# Substitutions in a nanobody against a bacterial DinB family protein

The nanobody covered a largely helical surface of a bacterial DinB family protein, along with a loop near the target's N-terminus. Leucine, isoleucine and alanine made up much of this surface, with charged and polar residues among them.

Target sequence: MTRPAEVWLRGPIDGIHPLLQPAAHAILQVGEDVLPIVSDLTPDLLWARPAGAAAIGFHLLHLPGSLDRLLTYSRGAALTPEQLNELAAERTAHEDRPELSRLLARFATGIAASLDYIRSVSEASLLIPREVGRKRLPSTTLGLIFHAAEHSSRHAGQIVTLNIVVRPD

Starting nanobody: QVQLVESGGGLVQAGGSLRLSCAASGSIKRALEEGWYRQAPGKQRELVAAILLKKMIVYADSVKGRFTLSRDNAKNTVYLQMNSLKPEDTAVYYCNVLDYGSYWGQGTQVTVSS

Structure prediction before any mutation:
Amino acid sequence: MTRPAEVWLRGPIDGIHPLLQPAAHAILQVGEDVLPIVSDLTPDLLWARPAGAAAIGFHLLHLPGSLDRLLTYSRGAALTPEQLNELAAERTAHEDRPELSRLLARFATGIAASLDYIRSVSEASLLIPREVGRKRLPSTTLGLIFHAAEHSSRHAGQIVTLNIVVRPD
Amino acid sequence: QVQLVESGGGLVQAGGSLRLSCAASGSIKRALEEGWYRQAPGKQRELVAAILLKKMIVYADSVKGRFTLSRDNAKNTVYLQMNSLKPEDTAVYYCNVLDYGSYWGQGTQVTVSS
Repeated sequence: MTRPAEVWLRGPIDGIHPLLQPAAHAILQVGEDVLPIVSDLTPDLLWARPAGAAAIGFHLLHLPGSLDRLLTYSRGAALTPEQLNELAAERTAHEDRPELSRLLARFATGIAASLDYIRSVSEASLLIPREVGRKRLPSTTLGLIFHAAEHSSRHAGQIVTLNIVVRPD
Repeated sequence: QVQLVESGGGLVQAGGSLRLSCAASGSIKRALEEGWYRQAPGKQRELVAAILLKKMIVYADSVKGRFTLSRDNAKNTVYLQMNSLKPEDTAVYYCNVLDYGSYWGQGTQVTVSS
């Protein structure tokens, strides 16, 4: 079996500042780890909740949603009403049970949009103080971009494990 | 490095058809996504259709049954066949490839008149 090198070993992603390459590598790796293993899930597997854990379908929706929201904070913006509606939809995803194709479209779009945003970030902005959420907790542009990548990697790991757990055999 | 060239946009009456092409130059090794987005004036860019991992094709709900995405591997080109066009399909259409990085074409205008 030939497995490709992990993204961080493949050199710089074009157009992204060197200090942001670790975050961009992690976000792209999330796409490469998740998409192949979930692409054929049936609805029952997609929405199964083993031991009460969140379903794979929830993670597939939450991961790009959280990327979008954290990166919004990284540019100093508040969440829009549309983003708040998307957050609310994540909370009811286990009842609404959107189809896999819709979840994967949202997921792939989220990865692409995150990389586009990170490409636009200048070195001068990296240490600008930023505030997180309604509590206005302190961070920086760089800190939020890193956390967006780290958080998405954490959910990708849960998807990988859940995929093994829910499948027969 | 990947460069993308879109073509096939234009003006068409409602109910008509257009076929968009996106020709890629450069080496695409791990296309996580190859597809089309669109952006109407004053709106956010939205996914129209994409092929994931050169295998799974996904569509926005608003275009399912009307649009068909396909790929010609020999020409390294992705096509979007747009049938039964509606005025709300009016937008600039952008080709996107998510490979080692996210790459976009320059955009091609599609205008659907009533």

All structures and binding effects described here, however plausible, were predicted rather than measured. Numbering is sequential along each chain and follows no antibody scheme, and residues belong to the nanobody unless marked as the target's. Each round modified the reference, the best design up to that point.

## Round 1: L32P

In CDR1, L32 lay against target G31, E32 and L35. With proline there, the design ranked far worse and could not be placed reliably on the target. Proline probably removed hydrophobic contact and may have distorted the loop.

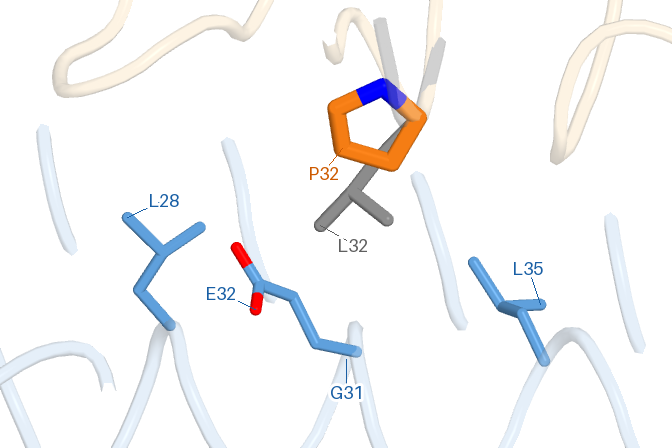
L32P on the earlier pose, with the old side chain gray, the new orange, and target L28, G31, E32 and L35 blue. Dashes in these pictures mark polar contacts in a single prediction; the discussion ignores those that don't recur across predictions.

## Round 2: L98V+G101F

In CDR3, L98 contacted target I111, while G101 grazed target I13 and L28. The modelled interface deteriorated sharply. V98 met target A112, F101 found no stable partner, and hydrogen bonds to target T109 and H25 disappeared. Either substitution could have unsettled the fit.

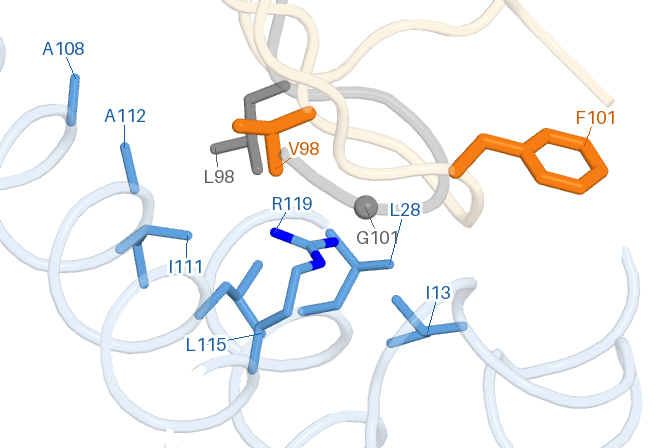
L98V+G101F among target I13, L28, I111 and A112.

## Round 3: L32S

Serine replaced the leucine covering target G31, E32 and L35. Predicted affinity was much lower, and no dependable binding mode emerged. That both serine and proline failed suggested a need for leucine's nonpolar bulk.

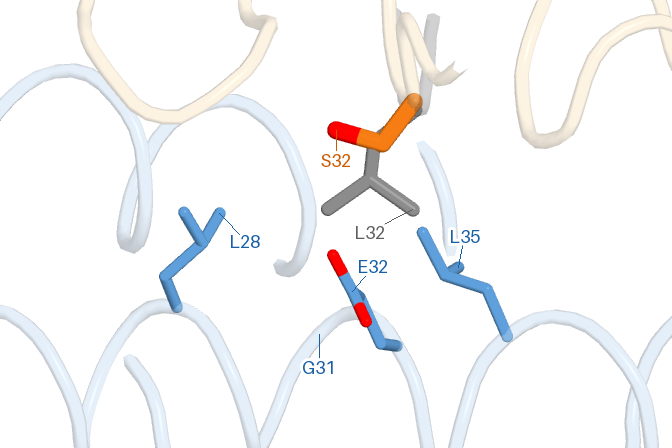
L32S on the earlier pose, beside target L28, G31, E32 and L35.

## Round 4: Y100W+S102R

In CDR3, Y100 contacted target V7, R10, I13 and L28, hydrogen-bonding to target H25 and the backbone of V7 and G11. S102 hydrogen-bonded to target D116 and, through its backbone, target R119. The variant scored far below the reference, with no trustworthy placement. Either larger side chain may have caused crowding.

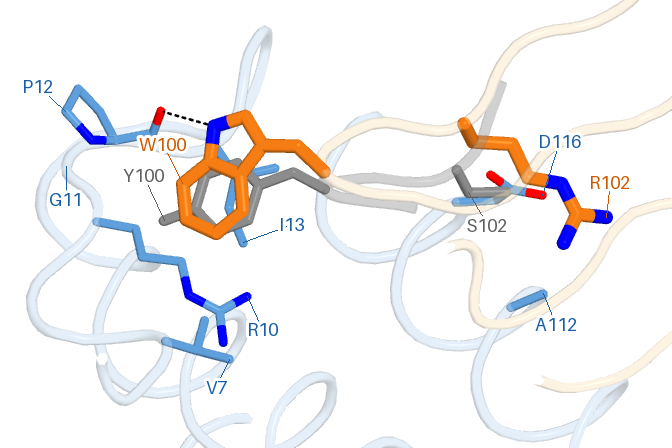
Y100W+S102R near target V7, R10, I13 and D116.

## Round 5: Y100H

Histidine replaced the tyrosine spanning the target's loop and its H25 and L28. Predicted affinity was much higher, and this became the reference. H100 retained contact with target R10 and I13 and the bond to target G11, while Y103 gained a hydrogen bond to target D14. The smaller ring may have let CDR3 settle more comfortably.

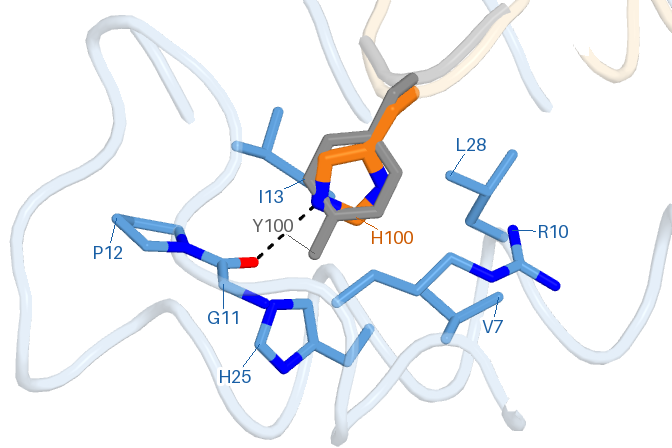
Y100H with target R10, G11, I13, H25 and L28.

## Round 6: H100M

H100 rested on target R10 and I13 and bonded to the backbone of target G11. Methionine ranked about level and was not adopted. It lost that bond but reached target V7, and E33 gained contact with target A108, so extra packing may have compensated.

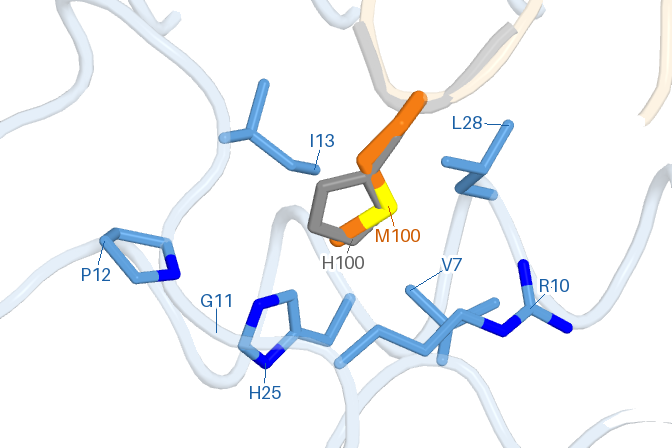
H100M beside target V7, R10, G11 and I13.

## Round 7: R30N

R30 in CDR1 touched target P4 and formed a salt bridge with target E32, but lay near the positive target R10. Asparagine left predicted affinity essentially unchanged, and arginine stayed. N30 kept only the contact with target P4, so losing an attraction and a repulsion may have balanced out.

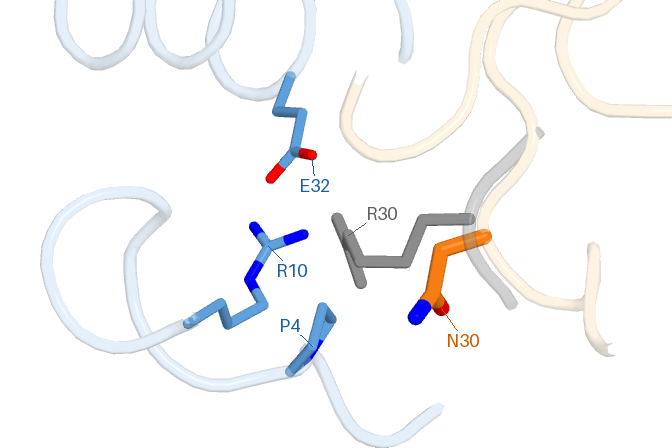
R30N with target P4, R10 and E32.

## Round 8: S102D

S102 hydrogen-bonded to target D116 and R119. The aspartate variant was a much poorer predicted binder. It gained a salt bridge to target R119 but placed negative charge beside target D116, which lost its hydrogen bond from framework residue W104. Repulsion probably outweighed the new attraction.

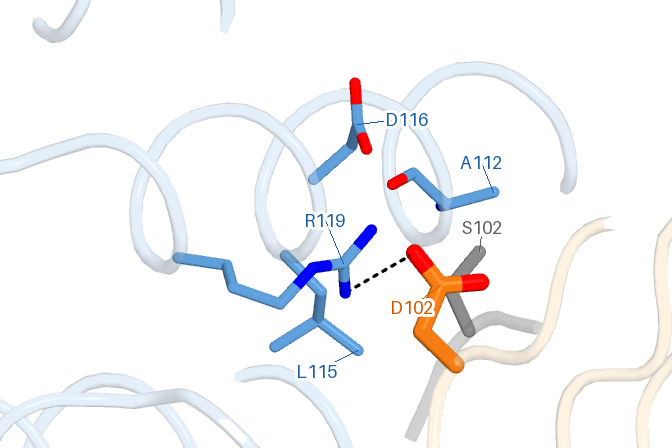
S102D facing target L115, D116 and R119.

## Round 9: L52G

In CDR2, L52 leaned on target L104. With glycine, the design ranked far worse and its position became uncertain. Removing the side chain probably cost a hydrophobic contact and may have loosened the loop.

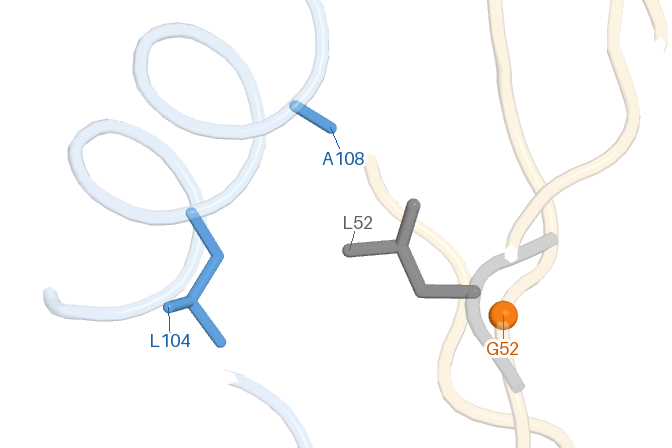
L52G on the earlier pose, near target L104 and A108.

## Round 10: R30H+L98F

R30 sat by target P4, R10 and E32, and L98 now nestled among target L28, I111 and A112. The pair scored far below the reference and gave no reliable complex. Since position 30 had tolerated asparagine, crowding by F98 seemed the likelier cause, though it was not tested alone.

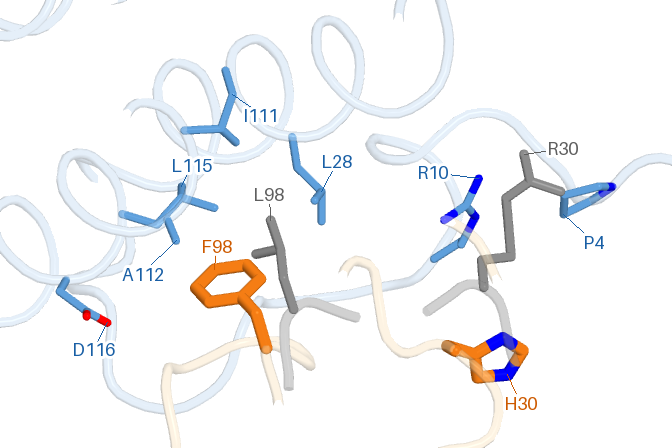
R30H+L98F with target P4, R10, L28, I111 and A112.

## Round 11: L53I+S102N

L53 in CDR2 contacted target L35 and P36, and S102 bonded to target D116 and R119. The modelled interface improved, and both substitutions were carried forward. I53 kept leucine's partners. N102 preserved serine's bonds, packed against target A112 and D116, and added a hydrogen bond to the backbone of target A112. K55 also gained one to target S39. The amide's longer reach may have helped, but the two contributions could not be separated.

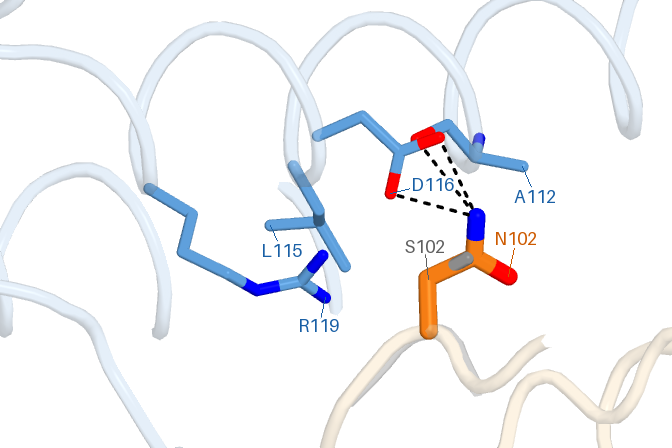
S102N with target A112, D116 and R119.

## Round 12: E33M

E33 in CDR1 only brushed target A108, T109 and A112. The methionine variant was a better predicted binder and became the reference. M33 packed against target A108 and T109, although N102 lost its bond to target A112. A nonpolar chain probably suited this alanine-rich patch better than a carboxylate, which is costly to remove from water.

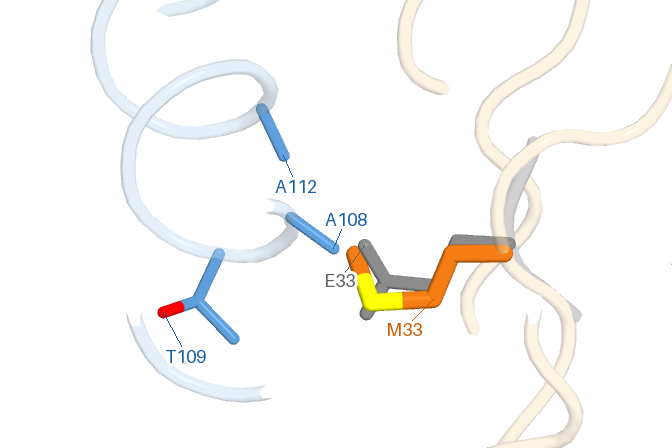
E33M over target A108, T109 and A112.

## Round 13: I53W+N102Q

I53 covered target L35 and P36, while N102 engaged target A112, D116 and R119. The variant ranked worse. W53 traded target L35 for E32, Q102 lacked the bond to target R119, and L98 left target I111. Added bulk at either site may have shifted the nanobody.

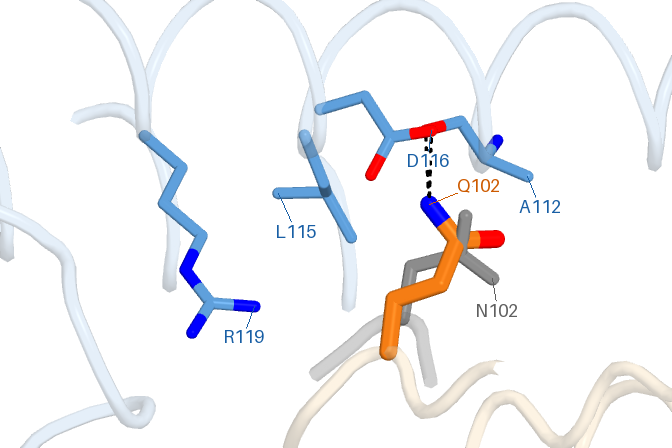
N102Q beside target A112, D116 and R119.

## Round 14: L98G

Glycine replaced the leucine lodged among target L28, I111 and A112. Predicted affinity was far lower, and the binding mode was unresolved. The substitution probably left a gap in the hydrophobic centre of the interface.

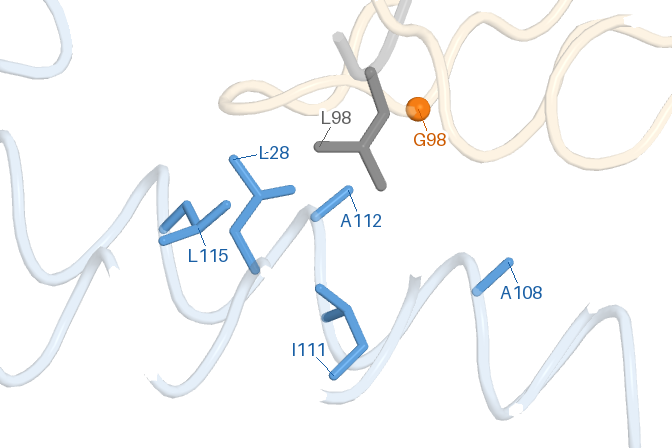
L98G amid target L28, I111 and A112.

## Round 15: K55N+N102Y

K55 in CDR2 hydrogen-bonded to target S39, and N102 to target D116 and R119. The modelled interface deteriorated greatly. N55 made no lasting contact. Y102 spread over target A112, L115, D116 and R119, but packing elsewhere on target L28 and T109 was reduced. Either the lost bond or the bulky ring could have been responsible.

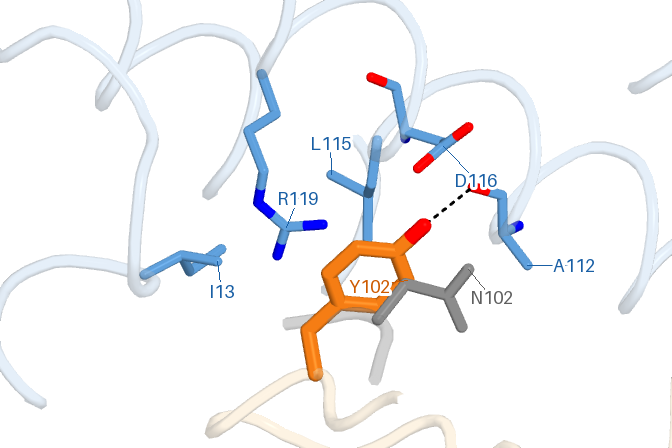
N102Y with target A112, L115, D116 and R119.

## Round 16: R30K

R30 lay against target P4 and R10. Lysine scored about the same and was not retained. K30 touched target P4 and E32. Together with the asparagine result, this suggested a tolerant position.

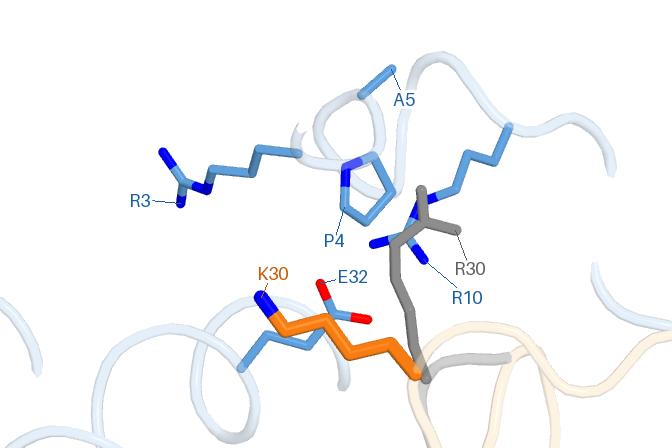
R30K near target P4, R10 and E32.

## Round 17: G101R

G101 made only glancing contact with target I13, L28 and L115. Arginine gave a far poorer predicted binder. R101 formed a salt bridge with target D14 but approached the positive target R119, and L32 and L98 both lost target L28. CDR3 may need glycine's small size or flexibility here.

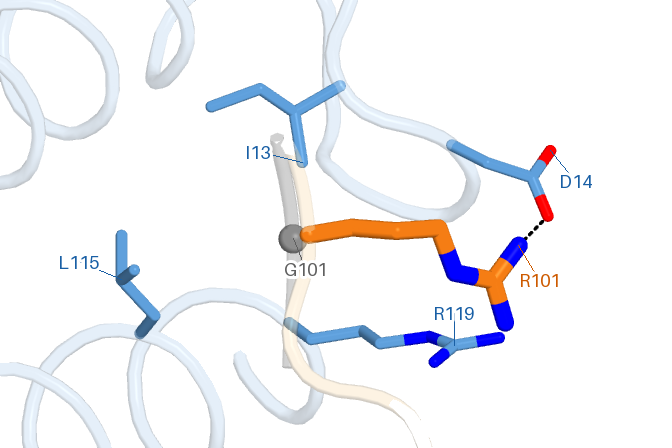
G101R among target I13, D14, L115 and R119.

## Round 18: N102K

N102 contacted target A112 and bonded to target D116 and R119. With lysine, the design ranked far worse. K102 formed a salt bridge with target D116, but its other partners were lost, as was packing by L32 and L98 on target L28. The long chain probably disturbed the fit despite its complementary charge.

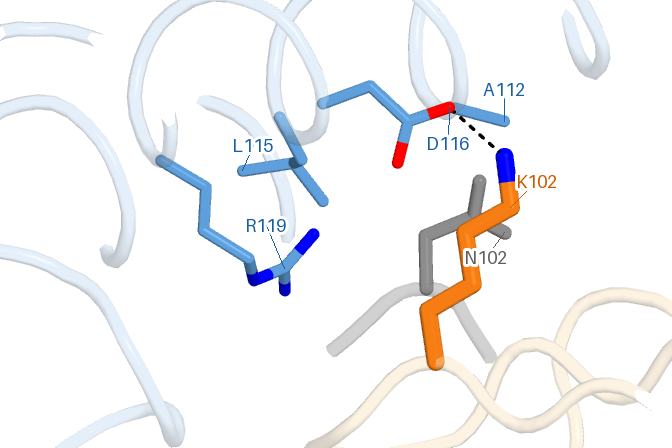
N102K facing target A112, D116 and R119.

## Final design: E33M+L53I+Y100H+S102N

The best design came from round 12. It ranked far better than the starting nanobody, and its interface was predicted with confidence.

Final sequence: QVQLVESGGGLVQAGGSLRLSCAASGSIKRALMEGWYRQAPGKQRELVAAILIKKMIVYADSVKGRFTLSRDNAKNTVYLQMNSLKPEDTAVYYCNVLDHGNYWGQGTQVTVSS

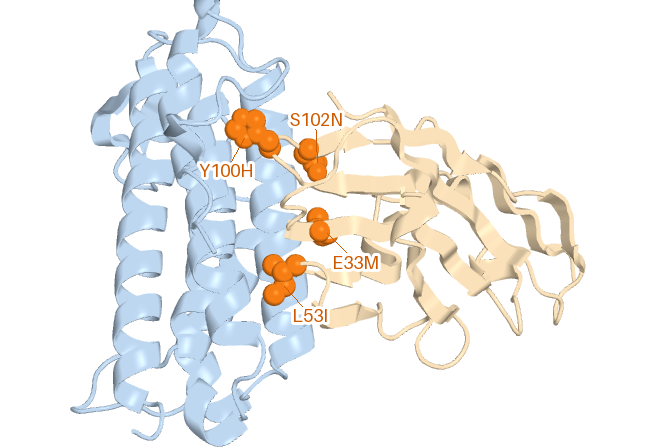
The final complex, with the target pale blue, the nanobody pale orange and the substituted side chains as orange spheres.

## What this target wants from a binder

The predictions favored a nonpolar core: leucines at 32 and 98 around target L28, leucine at 52 on target L104, and methionine over glutamate at 33, facing target A108 and T109. Isoleucine or leucine at 53 covered target L35 and P36.

In CDR3, they favored histidine or methionine over tyrosine at 100, glycine at 101, and a compact, neutral hydrogen-bonding residue such as asparagine or serine at 102, beside target D116. Position 30 accepted arginine, lysine or asparagine.

They argued against shrinking the core leucines, adding bulk at 101, or placing either charge at 102. Larger neutral residues at 98 and 102 also fared poorly, though only in paired substitutions. New salt bridges at the rim did not raise predicted affinity when core packing was lost with them.